The binder covers a mixed surface on an ArsR family transcriptional regulator, made of strands with exposed charged and aromatic side chains, the loops beside them, and parts of the neighboring helices. The binder is a nanobody (VHH), numbered sequentially along its chain rather than by an antibody scheme.

Target sequence: MVRHFKAELFRVLSHATRIRILDALREGPLTVRDLQQRLSVEQSSVSQHLAALRTKDLVEARREGTSVWYAVTDPATWQLLDIAREIYERQLTSNRAMLEALR

Starting nanobody: QVQLVESGGGLVQAGGSLRLSCAASGFTSSIRYTYWYRQAPGKEREWVAAIYIPTGTARYADSVKGRFTISRDNAKNTVYLQMNSLKPEDTAVYYCNVWVRDGGLDNGLYWGQGTQVTVSA

This is the structural model for those sequences.
């Protein structure tokens, strides 16, 4: 059911570190080590967030040699994040206008 | 079996152009992404561009935005990288990397052998 899917999708996305992982992957596939370094987050935390994202098919993993690489399954995921940023930016513009009208 | 063959590399003067090809054959599953990476001597391999094959959606590293264009020909199972306004800093071996939709962790990612691009000052 589409409503259940939407609810589960947003539940998984409701974590700042998961958003940061998805944003880091815009530049192409990364390993857990790459993500750990870029985000300055513990490896166990990165692995847990990747597992959550993978459970909902938001990321995919592929092995090459001793490395496991992650990529975003569908780039529409980034379009969703971009829309959320646009909403936030419109709110900032409105809040700034209100604050400037106040003394 | 599964093969990825890069071609189109060569020597070119700064400001020039090259078009790289990544021809895929032998795949039983649909290709999801094709990536271009490059590796300069003494440096780590770095991502250059990506194309999501189902929609043709393209993404680029900041260092190549506006100069490189990735495109696809699904009938030929081939992805292209058009490289314009080339700089000496673009000198590297260029690799294509393919992610397929199918299956298991161990068989979903493939690399080509690479093609050399050299840009003289």
């Amino acid at each position: 059911m589409v409503r259940h899917f939407k609810a589960e999708l947003f539940r998984v996305l409701s974590h700042a570190t998961r958003i940061r992982i998805l944003d880091a992957l815009r530049e192409g596939p990364l390993t857990v080590r790459d993500l750990q370094q870029r985000l300055s987050v513990e490896q166990s935390s990165v692995s847990q967030h990747l597992a959550a994202l993978r459970t909902k098919d938001l990321v995919e993993a592929r092995r090459e040699g001793t490395s496991v690489w992650y990529a975003v399954t569908d780039p529409a995921t980034w379009q969703l994040l971009d829309i959320a940023r646009e909403i936030y930016e419109r709110q900032l513009t409105s809040n700034r206008a209100m604050l400037e009208a106040l003394r | 079996q599964v093969q990825l063959v890069e071609s189109g590399g060569g020597l070119v003067q700064a400001g020039g152009s090259l078009r790289l090809s990544c021809a895929a054959s032998g795949f039983t599953s649909s290709i999801r992404y094709t990536y271009w990476y490059r590796q300069a001597p003494g440096k780590e391999r770095e991502w250059v561009a990506a194309i999501y094959i189902p929609t043709g959606t393209a993404r680029y590293a900041d260092s190549v935005k506006g100069r490189f264009t990735i495109s696809r020909d699904n009938a030929k199972n081939t992805v292209y990288l058009q490289m314009n306004s080339l700089k000496p800093e673009d000198t590297a071996v260029y690799y294509c990397n393919v992610w397929v939709r199918d299956g298991g962790l161990d068989n979903g990612l493939y690399w080509g052998q690479g093609t050399q691009v050299t840009v003289s000052a």

All structures and outcomes here are computed, with each mutation's effect judged from a predicted interface rather than measured. Every mutant is built on the working design, the best so far, and compared with it.

The first mutant is Y35N, in CDR1, where Tyr35 rests against the target's Pro29. The modelled interface improves, and this becomes the working design. Asn35 still touches Pro29, so a large ring seems unnecessary here, though the contacts do not explain the gain.

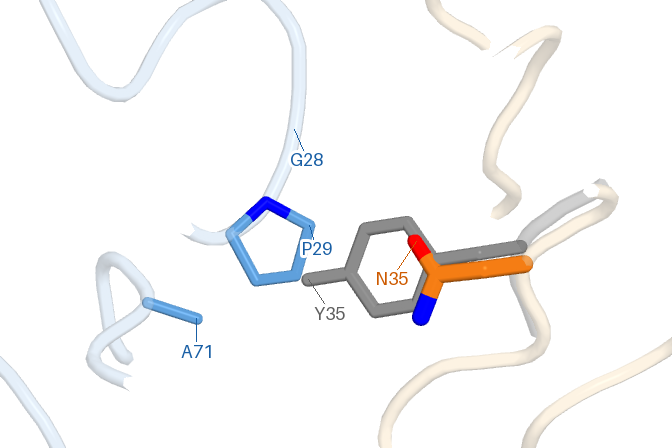
Y35N beside the target's Gly28, Pro29 and Ala71, with the old side chain gray, the new one orange and target residues blue, as in all close-ups. In every panel, a dashed line is a polar contact in that particular model; the text goes by what most predictions agree on, which may be fewer bonds.

R59Y changes a CDR2 arginine that hydrogen-bonds to the backbone of the target's Arg26 and lies against its Trp78. By the model, this mutant is much less likely to bind. Tyr59 keeps the Trp78 contact but loses the hydrogen bond, which suggests that arginine's long reach and polar tip matter as well as its packing.

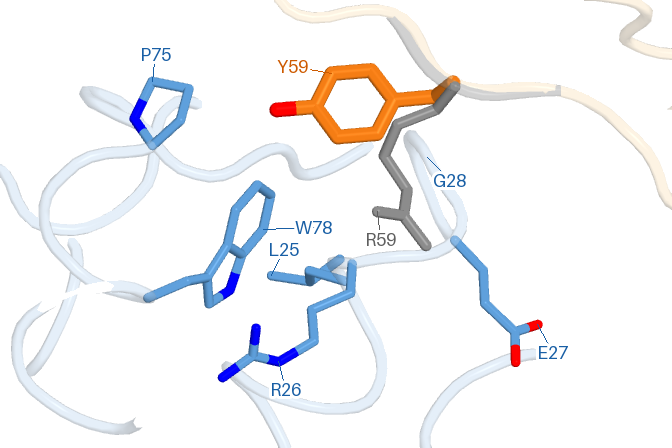
R59Y near the target's Arg26 and Trp78, with the old binder laid onto the new pose.

The next mutant combines R32Y, Y33P, T57Y and V100G. In CDR1, Arg32 forms a salt bridge with the target's Glu60, and Tyr33 hydrogen-bonds to its Val72 backbone. Thr57 in CDR2 touches the target's Pro75, while Val100 in CDR3 bonds through its backbone to the target's Arg62.

The combination underperforms in silico. Tyr57 adds packing on the target's Trp78 and Gly100 keeps the backbone bond, but Tyr32 has no lasting contact and Pro33 only grazes Glu60. The lost CDR1 polar contacts may outweigh the added packing, although no single mutation can be blamed.

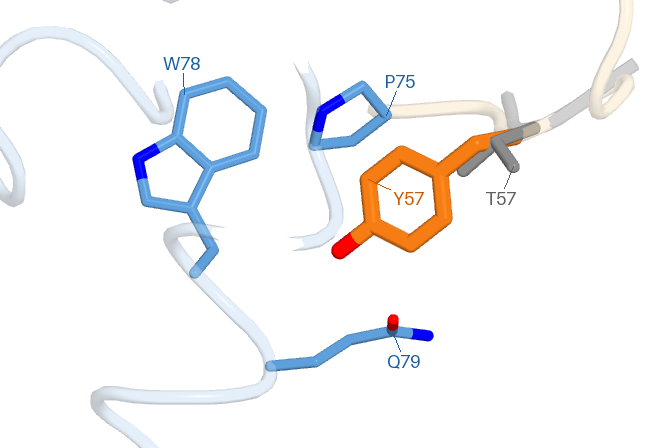
T57Y with the target's Pro75, Trp78 and Gln79.

R32Y appears again with W99I, D102Y and G108W, all three in CDR3. Besides the Arg32 salt bridge, this involves Trp99, which packs against the target's Pro29, Glu60, Arg62, Trp69, Tyr70 and Ala71. Asp102 just brushes the target's Arg62, and the Gly108 backbone hydrogen-bonds to it.

The modelled interface deteriorates sharply, and the binder cannot be placed reliably. Losing the broad tryptophan ring is a plausible cause, but the other mutations could contribute.

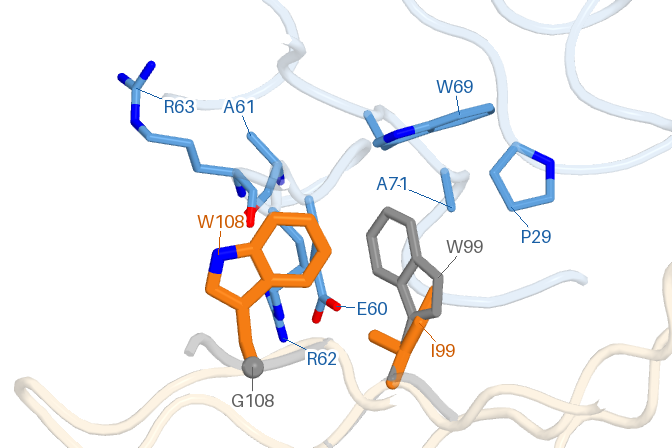
W99I and G108W near the target's Pro29, Arg62 and Trp69, with the mutant laid onto the earlier design's pose.

G108E, on its own, adds an acidic side chain where the glycine backbone bonds to the target's Arg62. The prediction is essentially unchanged, and the working design stays. Glu108 loses that bond and only skims the target's Arg62 and Arg63. The binder's Asp106 and Asn107 gain backbone hydrogen bonds with Arg63, so the loop may compensate by resettling.

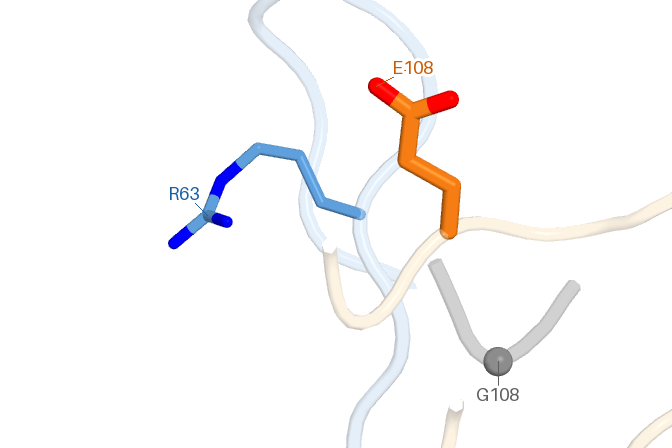
G108E by the target's Arg63, with the old binder laid onto the new pose.

W99Y exchanges one aromatic for another at the position spanning the target's Pro29 and the strand face around Arg62 and Trp69. It underperforms badly in silico, leaving no trustworthy pose. Aromatic character alone is evidently insufficient, and the site probably needs the breadth of tryptophan's fused rings.

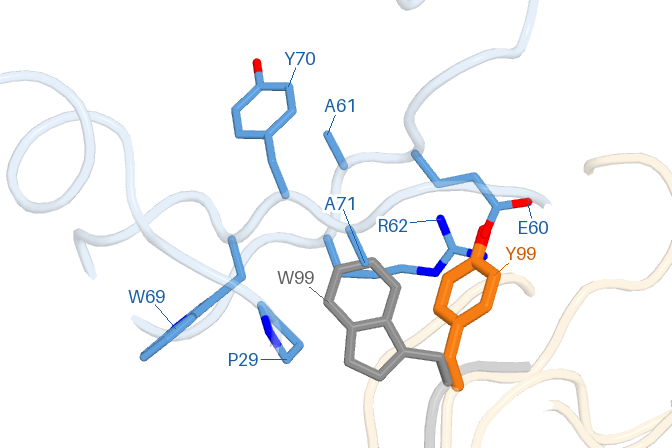
W99Y among the target's Pro29, Glu60, Arg62 and Trp69, with the mutant laid onto the earlier design's pose.

In CDR2, Y52N replaces a tyrosine lying against the target's Asp74 and Pro75. The model rates binding as far less likely and finds no dependable placement. Proline packs well against flat aromatic rings, and a small amide presumably cannot supply that surface.

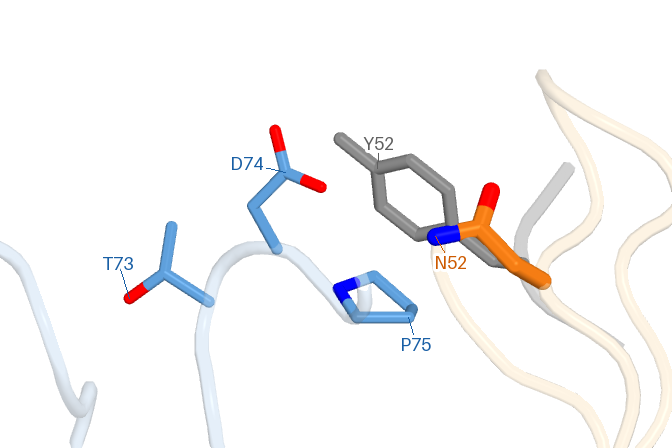
Y52N beside the target's Thr73, Asp74 and Pro75.

Y33V puts a short hydrophobic side chain in place of the tyrosine that bonds to the target's Val72 backbone. The modelled interface deteriorates. Val33 makes no consistent contact, probably because it has neither tyrosine's reach nor its hydroxyl.

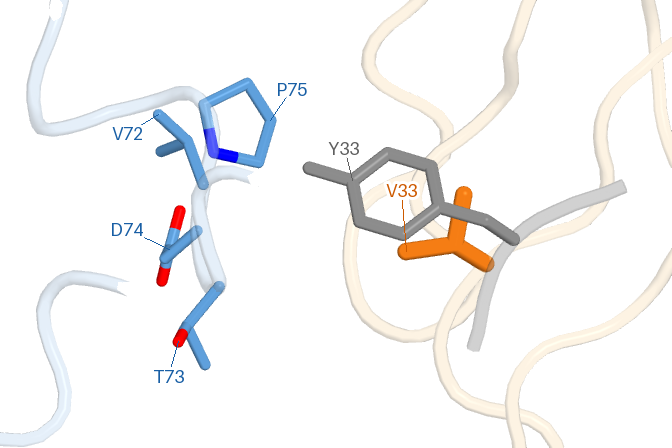
Y33V near the target's Val72 to Pro75.

R32N, Y33F, N35G and D102N come together. The original residues supply, respectively, the salt bridge to the target's Glu60, the bond to its Val72, packing on its Pro29 and a glancing contact with its Arg62. This mutant is much less likely to bind, by the model, and its position is uncertain. Removing both a charge and a hydroxyl from CDR1 could account for that, but the effects cannot be separated.

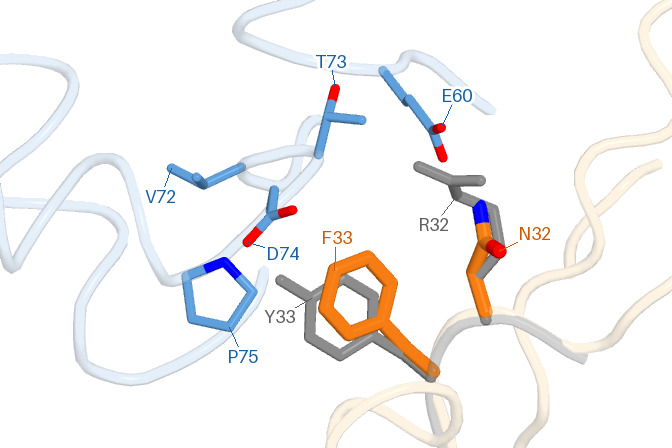
Y33F and R32N near the target's Glu60 and Val72, with the mutant laid onto the earlier design's pose.

G108V returns to the glycine whose backbone bonds to the target's Arg62. In silico it underperforms by a wide margin, with no reliable pose. Since glutamate is tolerated here, having a side chain is not itself the problem. Valine branches close to the backbone and may restrict the shapes the loop can take.

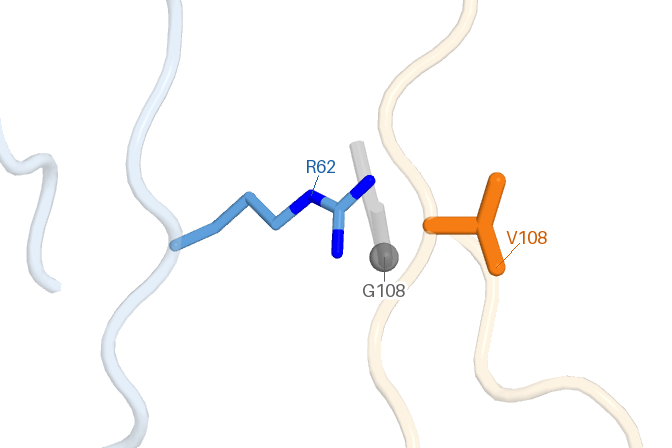
G108V next to the target's Arg62.

Y52L tries an aliphatic side chain in place of the ring on the target's Asp74 and Pro75. The modelled interface deteriorates severely. Leu52 still touches Pro75 but not Asp74, and the binder's Thr57 loses Pro75, while new contacts from its Arg32 and Leu105 fail to compensate. Together with the asparagine result, this points to a need for a flat ring.

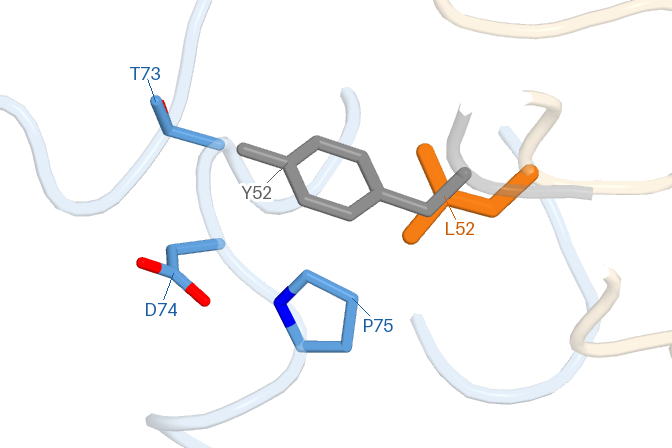
Y52L with the target's Thr73, Asp74 and Pro75.

L109F enlarges a CDR3 leucine that packs on the target's Arg62, Glu64 and Trp69. The mutant is about as likely to bind, by the model, and is not kept. Phe109 touches the same residues, and the framework's Tyr37 gains a hydrogen bond to the target's Pro29 backbone. Extra hydrophobic bulk seems to offer little on this largely charged patch.

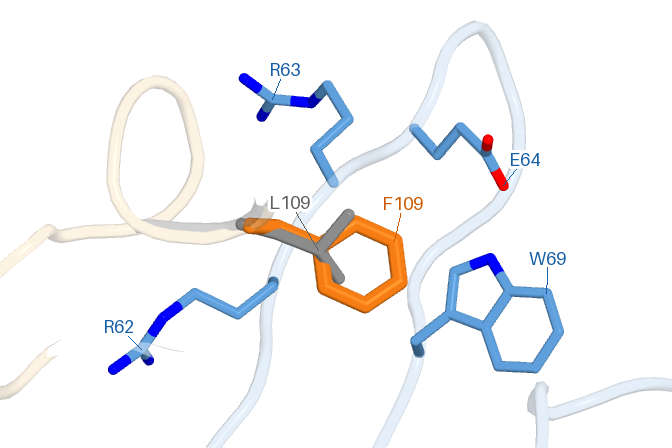
L109F beside the target's Arg62, Arg63, Glu64 and Trp69.

Another mutant joins Y52L with T57E, R59S and D102E. Tyr52 and Thr57 share the target's Pro75, Arg59 engages its Arg26 and Trp78, and Asp102 sits at the fringe of its Arg62. The design underperforms heavily in silico and has no dependable pose. Y52L is already costly alone, so this says little about the other mutations.

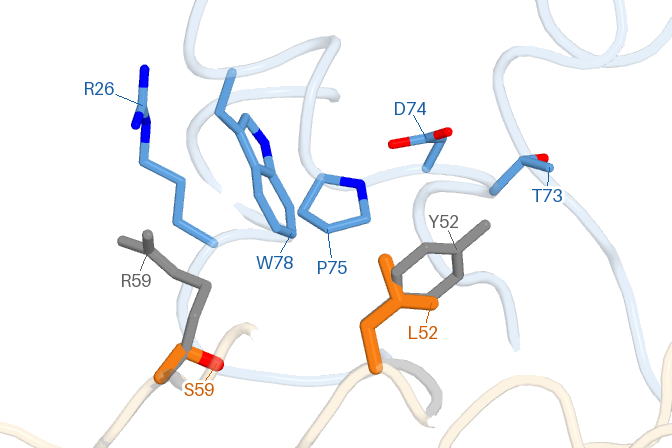
R59S and Y52L near the target's Arg26, Pro75 and Trp78, with the mutant laid onto the earlier design's pose.

Y52H places an imidazole where tyrosine meets the target's Asp74 and Pro75. The model finds this mutant more likely to bind, and it becomes the working design, carrying Y35N with it. His52 keeps the Pro75 packing and hydrogen-bonds to the target's Thr73 backbone, as the binder's Arg32 now does too. Histidine probably suits this loop because it offers both a flat ring and a well-placed polar nitrogen.

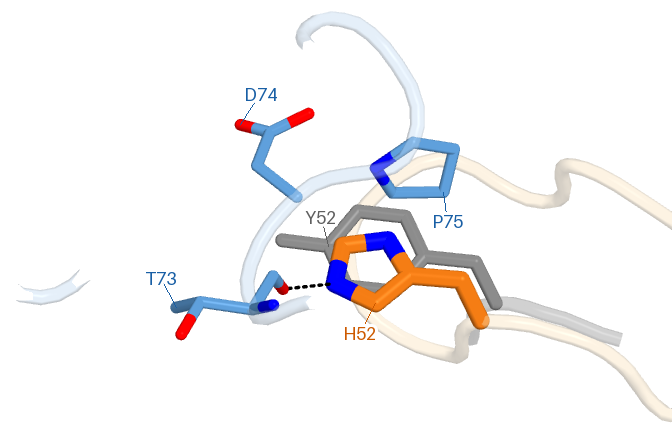
Y52H against the target's Thr73, Asp74 and Pro75.

T34V in CDR1 is combined with L105R, N107D and L109S in CDR3. Of the old residues, only Leu109 is in steady contact, packing on the target's Arg62, Glu64 and Trp69. The mutant outperforms the working design in silico, and all four mutations are carried forward.

Ser109 keeps the Arg62 contact and hydrogen-bonds to Glu64. Asp107 lightly touches Arg62, while Val34 and Arg105 make no lasting contact. The binder's unchanged Arg101 gains salt bridges to the target's Asp57 and Glu60, although its Asn35 leaves Pro29. A better polar fit of CDR3 is a likely explanation, but the credit belongs to the group.

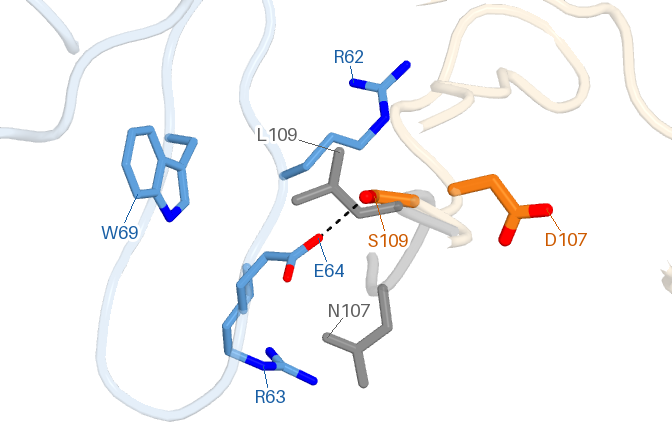
L109S and N107D beside the target's Arg62, Arg63, Glu64 and Trp69.

R32L replaces the arginine that now packs and pairs with the target's Glu60 and bonds to its Thr73 backbone. Binding becomes far less likely, by the model, and no reliable pose remains. Leucine can make neither polar interaction, which suggests that packing alone is inadequate here.

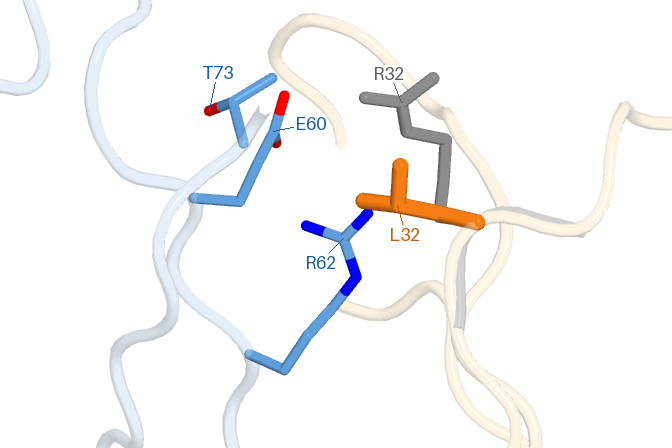
R32L near the target's Glu60, Arg62 and Thr73.

S109Y changes the serine that touches the target's Arg62 and hydrogen-bonds to its Glu64. The modelled interface deteriorates greatly, and the binder's placement is unresolved. Phenylalanine is tolerated here in an earlier design, so size alone is not a sufficient explanation. The altered CDR3 may leave less room, or may depend on serine's short hydrogen bond.

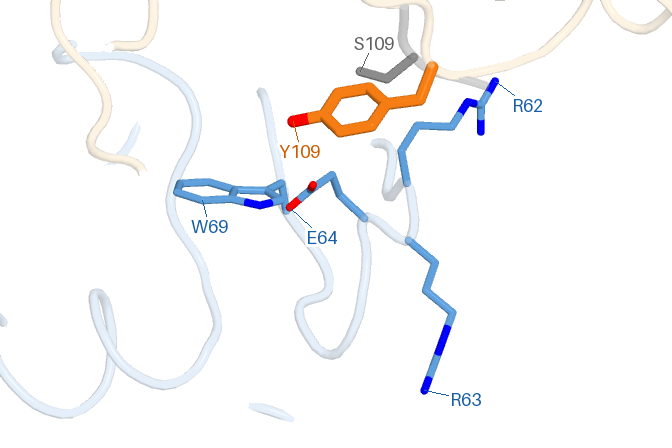
S109Y with the target's Arg62, Arg63, Glu64 and Trp69.

R32N, T57L, W99F and G108D together alter Arg32 at the target's Glu60 and Thr73, Thr57 at its Pro75, Trp99 on its strand face and Gly108 at its Arg62. The mutant strongly underperforms in silico, without a credible pose. This fits the sensitivity of positions 32 and 99 in single mutants, though it isolates neither.

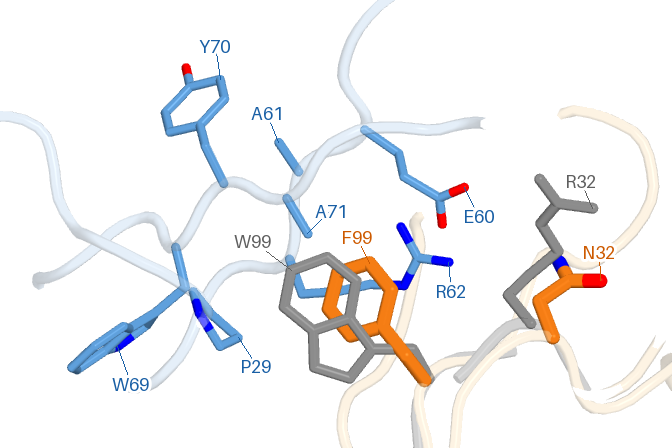
W99F and R32N near the target's Pro29, Glu60, Arg62 and Trp69, with the mutant laid onto the earlier design's pose.

The best design overall carries T34V, Y35N, Y52H, L105R, N107D and L109S. By the model it is far more likely to bind than the starting nanobody, although confidence in its interface is only moderate.

Final nanobody: QVQLVESGGGLVQAGGSLRLSCAASGFTSSIRYVNWYRQAPGKEREWVAAIHIPTGTARYADSVKGRFTISRDNAKNTVYLQMNSLKPEDTAVYYCNVWVRDGGRDDGSYWGQGTQVTVSA

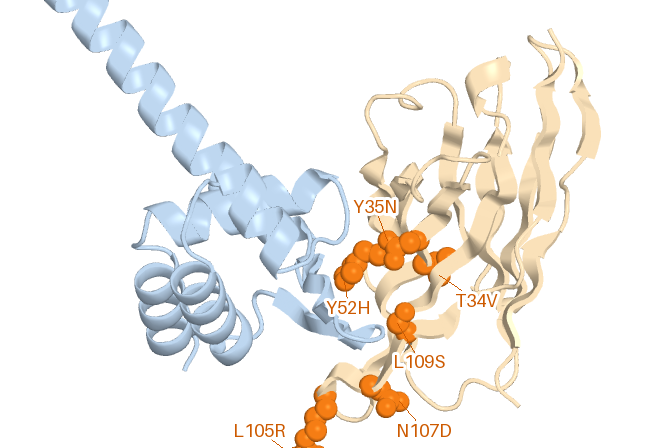
The final complex, with the target pale blue, the binder pale orange and the side chains that differ from the start shown as orange spheres.

The predictions favor a broad aromatic anchor surrounded by well-placed polar contacts. The anchor is Trp99, lying across the target's Pro29 and strand face. Around it, they favor Arg32 for the target's Glu60 and Thr73, Tyr33 for its Val72 backbone, and Arg59 for its Arg26 and Trp78. Position 52 prefers a flat ring against the target's Pro75, best of all histidine, and at position 35 asparagine is preferred to tyrosine.

In CDR3, the favored design matches the target's alternating charges. Arg101 pairs with the target's Asp57 and Glu60, and Asp106 with its Arg54 and Arg62, though neither binder residue is tested by mutation. The backbones of Val100 and Gly108 bond to the target's Arg62, and Ser109 bonds to its Glu64. The predictions argue against a smaller ring at 99, leucine or asparagine at 52, valine at 108, tyrosine at 109 in the final loop, and any loss of the polar contacts from 32, 33 and 59.